Edits to a helical minibinder against a Chloroflexota MOSC domain-containing protein

Target, a MOSC domain-containing protein from Chloroflexota: MASIYSITYQPTNKKYEERGDKFLRVSVYEIQLIENHGIEGDAKAGHNPNRQLNLLSQEWVQSLSDEGFKTSPGQFGEQMTLTGLEVTELPSGSRIQLGPEAVIEITKNRTGCVRLETVQDKKLEEIGGPIGALAKVLVSGTIRVGDEVKLLQTA

Starting binder, 88 residues: HHHRSLAQMTPKEQIMYFDLAEHMAYLRTKIVESKALLRRLRRELRALGGRSKKARKRIRRKMRKVREFIRFNKKALRIEAAELRALQ

The two are predicted to dock like this:
Amino acid sequence: MASIYSITYQPTNKKYEERGDKFLRVSVYEIQLIENHGIEGDAKAGHNPNRQLNLLSQEWVQSLSDEGFKTSPGQFGEQMTLTGLEVTELPSGSRIQLGPEAVIEITKNRTGCVRLETVQDKKLEEIGGPIGALAKVLVSGTIRVGDEVKLLQTA
Amino acid sequence: HHHRSLAQMTPKEQIMYFDLAEHMAYLRTKIVESKALLRRLRRELRALGGRSKKARKRIRRKMRKVREFIRFNKKALRIEAAELRALQ
């Protein structure tokens, strides 16, 4: 059974902004997903409809721990890690239900960026393939660590 | 479809345009750097000749990963280029 392993986001509230930490990620047990936006209150949400959420498979993240990558929640800039589902194997348009209400759609595989290389202090060429998947929120809902993840369709 | 100028885009479209352009530049840089890395690895492999079976196997494995990285980033670049054209 697939489930939500971790949830992280970058808060936009004044407290975190005043600390000046643009890489600050907060791990939470539950939070709201907002249709066509992403995580409620996430500094990374709302700008590009094809990139509202960064998703990883926890099994993939764990496979990198022996290669010197930082693997605690948020260290790859993701909003969620999922266990029991490899998100990079899902075609664009695949829909996933998260818990009782929220639905997301995979838009494309995720590439690296300068910020990720900085956080990891590593070059990404030797990973080879995608670094998770990007998604958009189709149906709002509260998501929680441990919520069931259901693949509704593949594109 | 007419090619729209940046000034003809909505503010949201302008943000998307600049995000795509910036990331496409990153992808181009990584492709160039990865090709250079691949050339360096080929030279290292040749320098070993038939010696050090473990080292040659490790280098070939790394080369395979770098080729995969190049292919993936080229694909991503084509997708993002199409997304950028759709804004214009």
């Amino acid at each position: 059974m697939a489930s939500i392993y971790s949830i992280t986001y970058q808060p936009t509230n004044k407290k975190y902004e005043e600390r000046g930490d643009k890489f600050l990620r907060v791990s939470v047990y539950e939070i709201q997903l907002i249709e066509n936006h992403g995580i409620e209150g996430d500094a990374k949400a709302g700008h590009n409809p094809n990139r509202q959420l960064n998703l990883l498979s926890q099994e993939w993240v764990q496979s990198l721990s022996d290669e010197g990558f930082k693997t605690s929640p948020g260290q790859f800039g993701e909003q969620m890690t999922l266990t029991g589902l490899e998100v990079t194997e899902l075609p664009s348009g695949s829909r996933i239900q998260l818990g009782p209400e929220a639905v997301i759609e995979i838009t494309k595989n995720r590439t690296g960026c300068v910020r990720l290389e900085t956080v990891q202090d590593k070059k990404l060429e030797e990973i080879g393939g995608p670094i998770g998947a990007l998604a958009k929120v189709l149906v709002s809902g509260t998501i929680r660590v441990g919520d069931e993840v259901k693949l509704l369709q593949t594109a | 479809h007419h090619h729209r100028s940046l000034a003809q885009m909505t503010p949201k479209e302008q943000i998307m345009y600049f995000d795509l352009a910036e990331h496409m530049a990153y992808l181009r840089t990584k492709i160039v750097e990865s090709k250079a890395l691949l050339r360096r690895l080929r030279r290292e492999l040749r320098a070993l000749g038939g010696r050090s079976k473990k080292a040659r196997k490790r280098i070939r494995r790394k080369m395979r990963k770098v080729r995969e990285f190049i292919r993936f980033n080229k694909k991503a670049l084509r997708i993002e280029a199409a997304e950028l054209r759709a804004l214009q």

The binder's first helix lay against the target's His47–Pro49 loop and Thr111–Glu117 segment, and also reached Glu125. Its second helix covered the target's Leu124–Pro130 stretch and the strand carrying Lys108. All structures were predicted, and every effect on binding was judged from computed models rather than measured. Each variant was made from, and compared with, the best design so far, called the working design. Edits always refer to binder residues.

1. Tyr26Trp replaced a first-helix ring that rested on target Gly112, Cys113 and Val114 and hydrogen-bonded to Glu117 and the Cys113 backbone. The calculation had no clear preference, and Tyr26 stayed. Tryptophan lost those hydrogen bonds but kept the packing and reached target Leu124, so added surface may have offset the lost polar contacts.

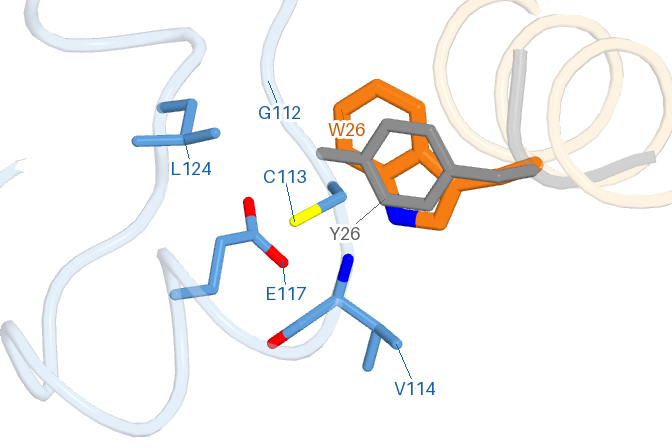
Tyr26Trp beside target Gly112–Val114, Glu117 and Leu124, with the old side chain gray, the new one orange and target residues blue. The close-ups each come from a single predicted structure, whose polar contacts are dashed; a bond that most other predictions lack is treated as absent in the text.

2. Glu80Asp shortened a second-helix side chain that formed a salt bridge with target Lys108. Affinity was expected to be about the same, and the edit was not kept. Aspartate preserved the bridge, suggesting that either acid could reach the flexible lysine.

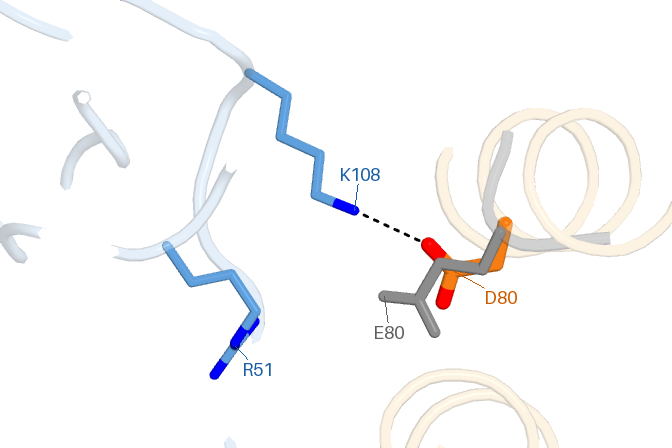
Glu80Asp with target Arg51 and Lys108.

3. Phe72Met/Asn73Tyr/Glu80Pro altered the second helix. Phe72 had covered target Asn109–Thr111, Gly129 and Pro130, Asn73 had grazed Thr111, and Glu80 had paired with Lys108. The variant was disfavored by the calculation. Met72 retained only target Thr111 and Pro130, while Tyr73 packed on Thr111 and bonded to the Gly112 backbone. Pro80 lost the salt bridge and may have strained the helix, although no edit was isolated.

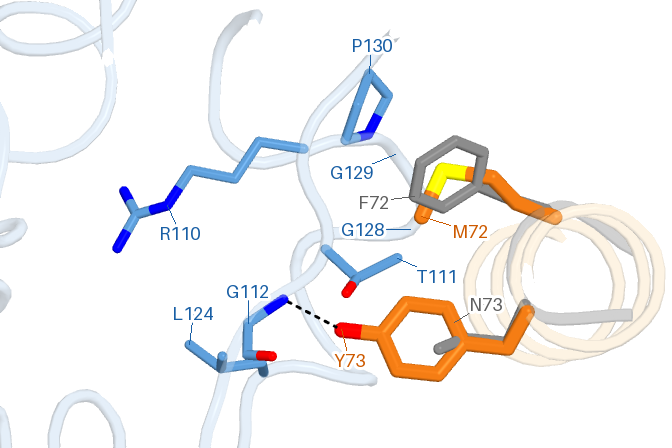
Phe72Met and Asn73Tyr near target Arg110–Gly112, Leu124 and Gly128–Pro130.

4. Lys62Met/Glu68Gln/Glu83Leu neutralized second-helix residues that had, respectively, paired with target Glu126, rested on Gly128 and paired with Lys108. A weaker binder was expected. Gln68 still met target Gly128, but Met62 and Leu83 hardly reached the target. Losing their salt bridges plausibly outweighed new polar contacts from binder Ser34 and Lys65.

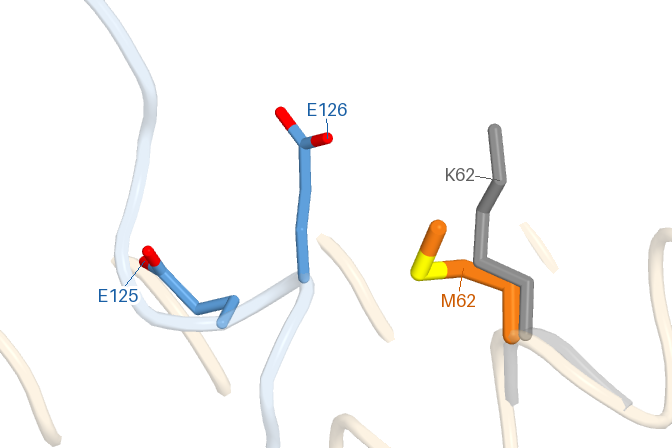
Lys62Met beside target Glu125 and Glu126.

5. Glu33Gln removed a first-helix negative charge lying close to target Glu125. No change in affinity was expected, so Glu33 remained. Glutamine only brushed the target, and the repulsion it relieved had probably been minor.

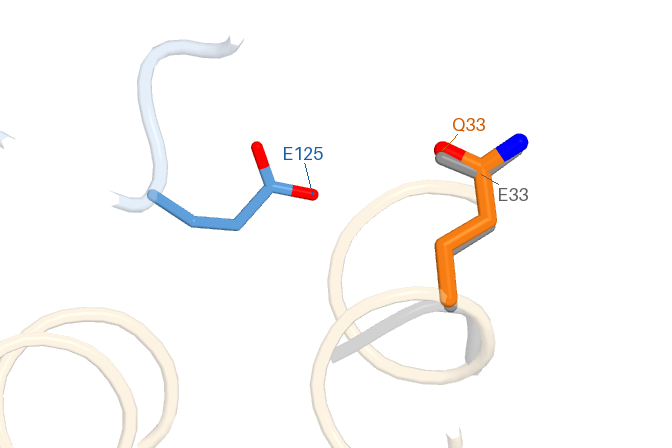
Glu33Gln and target Glu125.

6. Lys30Asn/Lys62Trp/Lys65Leu replaced lysines on both helices. Lys30 had bridged target Glu117 and Glu125, Lys62 had paired with Glu126, and Lys65 had lain against Glu126 and Gly128. The calculation strongly disfavored this combination. No reliable bound arrangement emerged, perhaps because so much positive charge was withdrawn from an acidic patch at once.

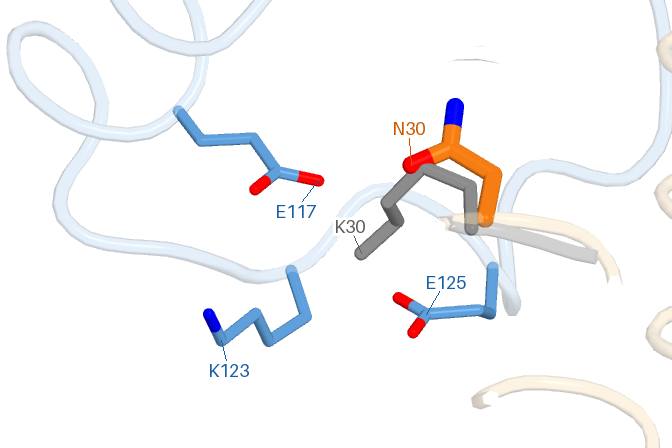
Lys30Asn, superimposed on the earlier design's pose, with target Glu117, Lys123 and Glu125.

7. Phe69His/Phe72Leu/Glu80Lys changed Phe69, which packed on target Leu124, Glu125 and Gly128, along with the ring over Pro130 and the acid paired with Lys108. These edits were expected to reduce affinity greatly. The complex could not be modelled with confidence. A more polar ring at 69 and a positive charge facing target Lys108 were both plausible causes, but their effects could not be separated.

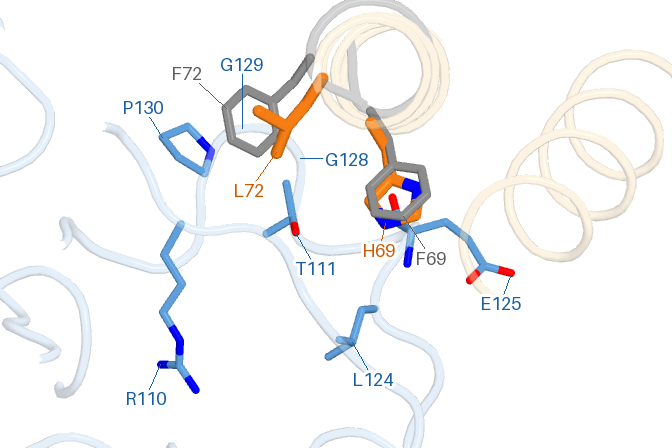
Phe69His and Phe72Leu with target Arg110, Thr111, Leu124, Glu125 and Gly128–Pro130.

8. Met16Trp/Leu20Asp/Lys65Asn involved both helices. Met16 had packed on target Asn48 and Pro49, Leu20 had made no lasting contact, and Lys65 had touched Glu126 and Gly128. The variant was expected to be a stronger binder and became the working design. Trp16 kept the packing and hydrogen-bonded to target Asn48. Asp20 also bonded to Asn48 and formed a salt bridge with target Arg51, which binder His23 now engaged too. Asn65 bonded to the target's Glu126 backbone and packed on Ile127. Better pairing with the polar Asn48–Arg51 loop probably contributed, though the credit belonged to the edits jointly.

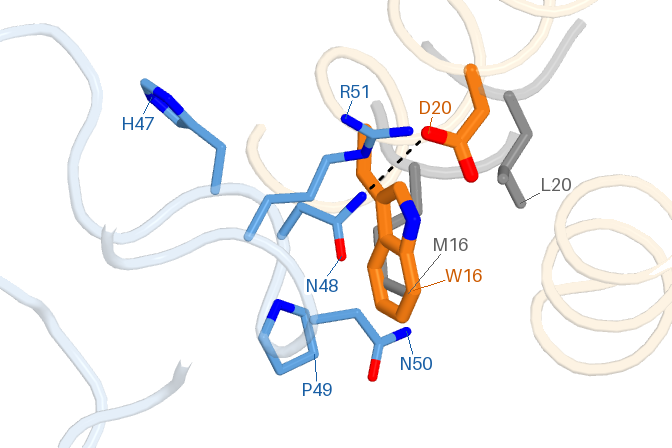
Met16Trp and Leu20Asp against target His47–Arg51.

9. Tyr26Glu/Glu68Gln/Ala76His changed the ring on target Gly112–Val114 and Glu117, the glutamate on Gly128, and an alanine that skimmed Thr111. A much weaker binder was expected. His76 bonded to the target's Asn109 backbone, but Glu26 and Gln68 barely met the target. Since tryptophan had been tolerated at 26, exchanging an aromatic ring for an acid near target Glu117 seemed a likely contributor.

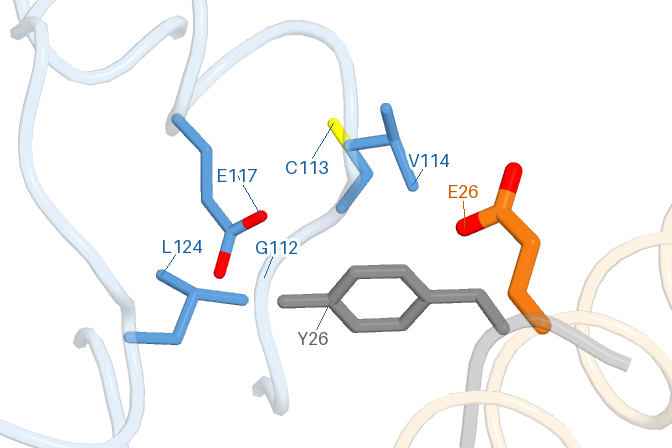
Tyr26Glu with target Gly112–Val114, Glu117 and Leu124.

10. Leu27Tyr enlarged a first-helix residue that packed on target Thr111. The calculation favored the edit, and it was carried into the working design. Tyrosine hydrogen-bonded to target Arg51. Binder His23 gave up its bonds to Thr111 and Gly112 and packed on Arg51, while binder Asp19 gained a bond to Asn48. The longer, hydroxyl-bearing side chain apparently consolidated the polar network on this loop.

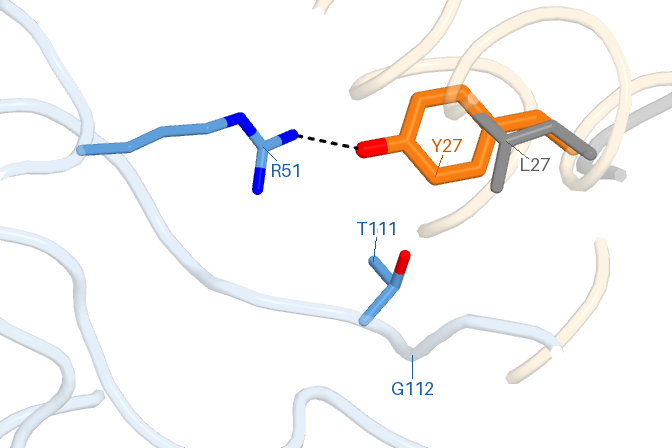
Leu27Tyr with target Arg51, Thr111 and Gly112.

11. Ile15Tyr/Lys57Arg/Asn73His replaced a first-helix residue packed on target His47 and second-helix residues that made no steady contact (Lys57) or grazed Thr111 (Asn73). Affinity was expected to fall sharply. Tyr15 still lay on target His47, His73 packed on Thr111, and Arg57 remained uninvolved. These contacts did not explain the loss.

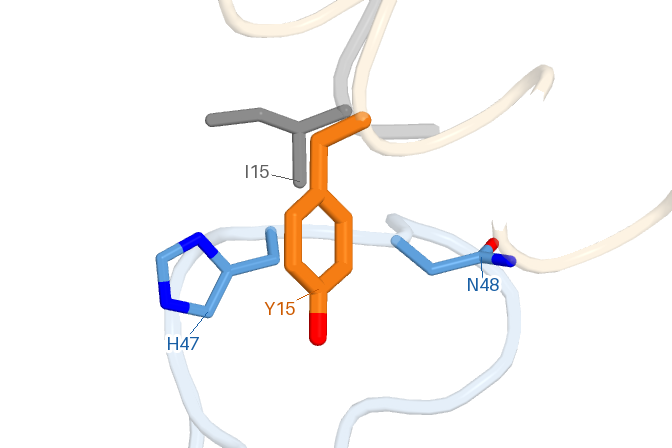
Ile15Tyr beside target His47 and Asn48.

12. Asn65Phe/Glu68Ala/Glu83Arg changed polar residues along the second helix. Asn65 and Glu68 had hydrogen-bonded to the target backbone at Glu126 and Gly129, and Glu83 had engaged Asn50 and Lys108. The variant was heavily disfavored by the calculation and had no dependable docked structure. Phenylalanine and alanine side chains could not supply those bonds, and arginine may have repelled target Lys108.

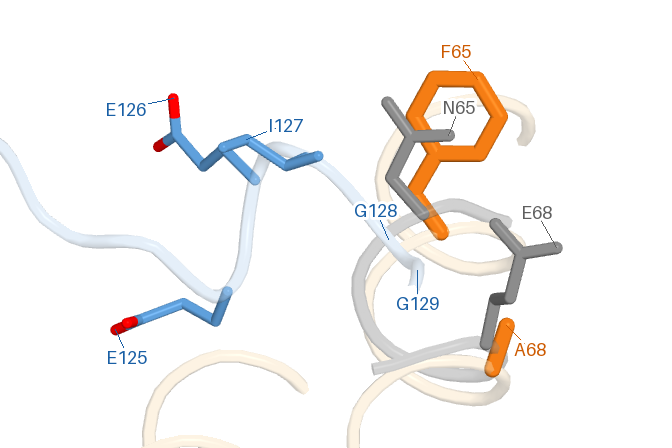
Asn65Phe and Glu68Ala along target Glu125–Gly129.

13. Phe72Leu, now made alone, replaced a ring that by this stage packed only on target Gly129 and Pro130. The variant was expected to bind about as well, and Phe72 was retained. Leucine covered the same residues, suggesting that an aliphatic side chain sufficed here, at least in this working design.

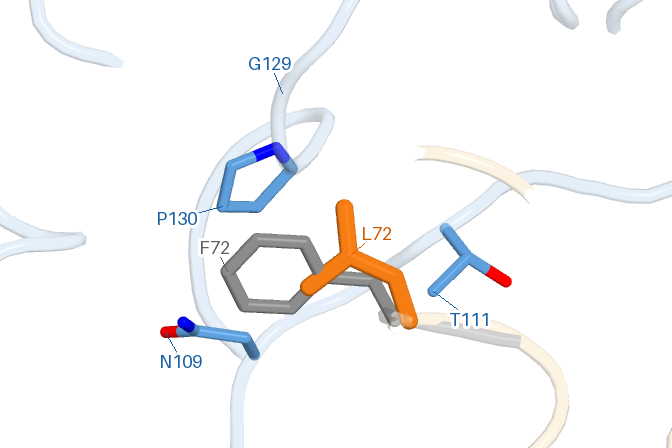
Phe72Leu with target Asn109, Thr111, Gly129 and Pro130.

14. Thr29Ile altered a first-helix residue with no persistent target contact. The calculation was indifferent, and the edit was set aside. Isoleucine also stayed clear of the target, which probably left its extra hydrophobicity unused.

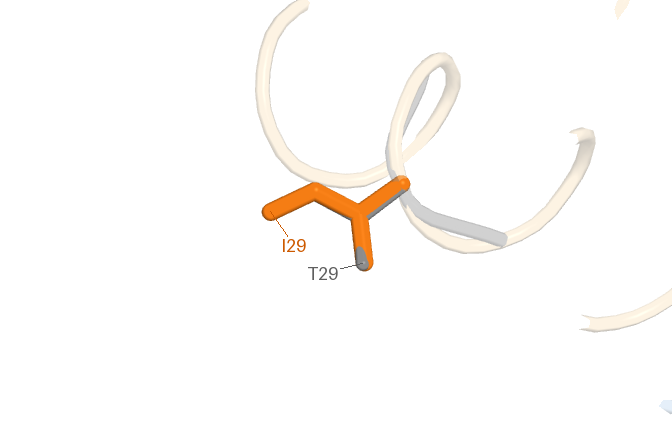
Thr29Ile, with no target residue near enough to be drawn.

15. Glu68Gln/Phe69Glu/Phe72Pro changed adjacent turns of the second helix that together covered target Leu124, Glu125 and Gly128–Pro130. The combination was expected to reduce affinity severely. No credible binding mode was found. Glu69 would have put an acid near target Glu125 in place of hydrophobic packing, and Pro72 may have distorted the helix.

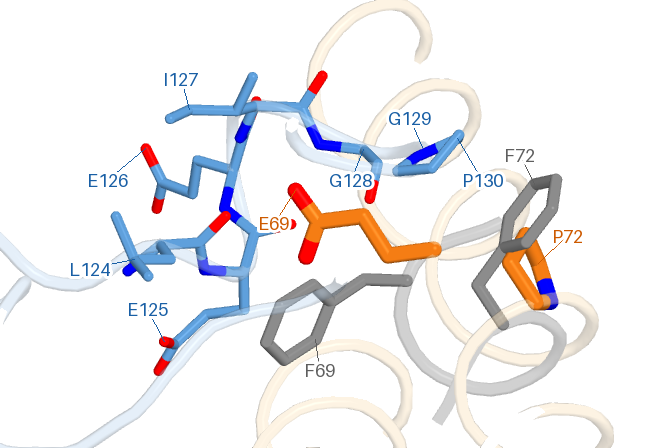
Phe69Glu and Phe72Pro, superimposed on the earlier design's pose, with target Leu124–Pro130.

16. Lys62Glu/Glu68Arg/Glu80Gln reversed or removed second-helix charges. Lys62 now only brushed target Glu126, whereas Glu68 bonded to the Gly129 backbone and Glu80 bridged Arg51 and Lys108. The result was expected to be a weaker binder. Glu62 made no steady contact, Arg68 kept only packing on target Gly128, and Gln80 only a hydrogen bond to Arg51. Binder Asp20 also lost its bridge to Arg51, so poorer charge pairing probably contributed.

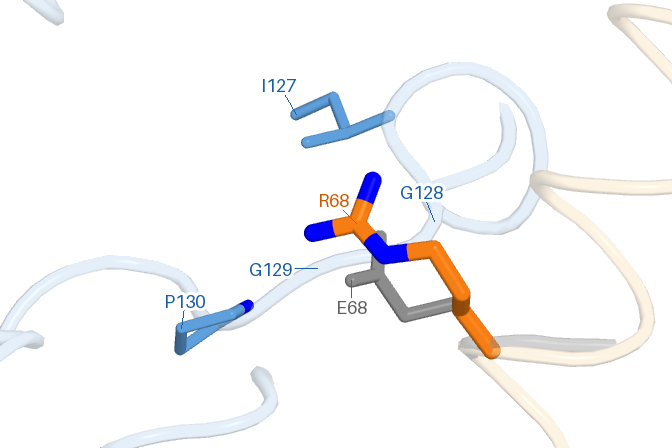
Glu68Arg beside target Ile127–Pro130.

17. Ile15Tyr was made alone, at the residue packed on target His47. It was disfavored by the calculation, though less strongly than variant 11. Tyrosine kept that packing, and binder Glu22 gained a salt bridge with target Arg115, so the contacts offered no clear reason for the preference for isoleucine.

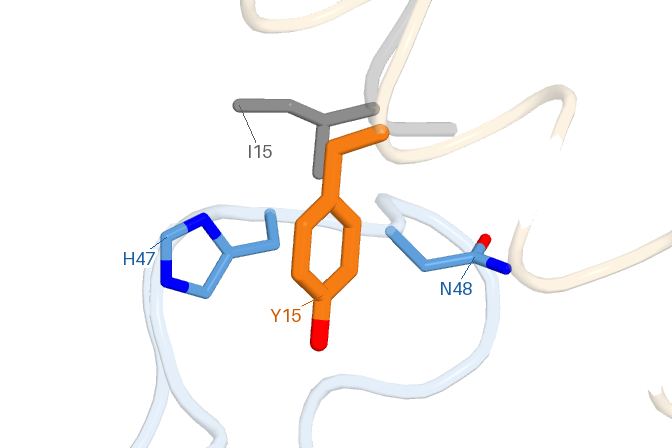
Ile15Tyr with target His47 and Asn48.

The best design overall was variant 10, carrying Met16Trp/Leu20Asp/Leu27Tyr/Lys65Asn. Its interface was predicted with confidence, and it was expected to be a much stronger binder than the starting design.

Final binder: HHHRSLAQMTPKEQIWYFDDAEHMAYYRTKIVESKALLRRLRRELRALGGRSKKARKRIRRKMRNVREFIRFNKKALRIEAAELRALQ

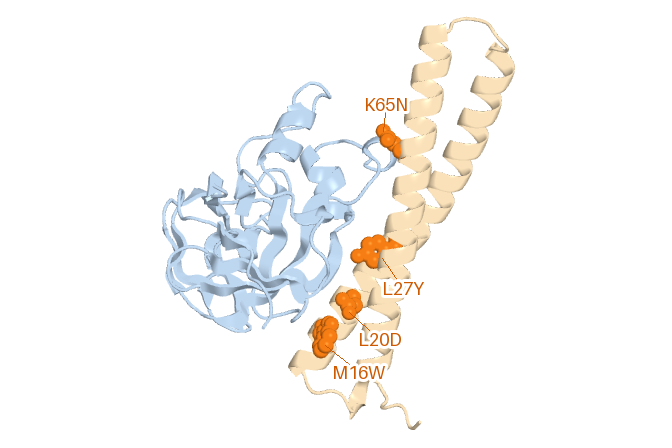
The final complex, with the target pale blue, the binder pale orange and side chains that differ from the start as orange spheres.

The predictions favored hydrogen-bonding and acidic partners for the target's Asn48–Arg51 loop, supplied by binder Trp16, Asp19, Asp20, His23 and Tyr27, with isoleucine preferred to tyrosine at 15. They supported an aromatic residue at binder position 26 over target Gly112–Val114, and either phenylalanine or leucine at 72 over Pro130.

The remaining preferences were less certain, resting largely on combined edits. They were for binder Phe69 against target Leu124, Asn65 and Glu68 along the exposed Glu126–Gly129 backbone, Lys30 between Glu117 and Glu125, and acids at binder positions 80 and 83 facing target Lys108. The calculations disfavored combinations that put acids at binder positions 26 or 69, placed positive charge opposite target Lys108, removed the lysines facing the acidic patch, or introduced proline into the second helix.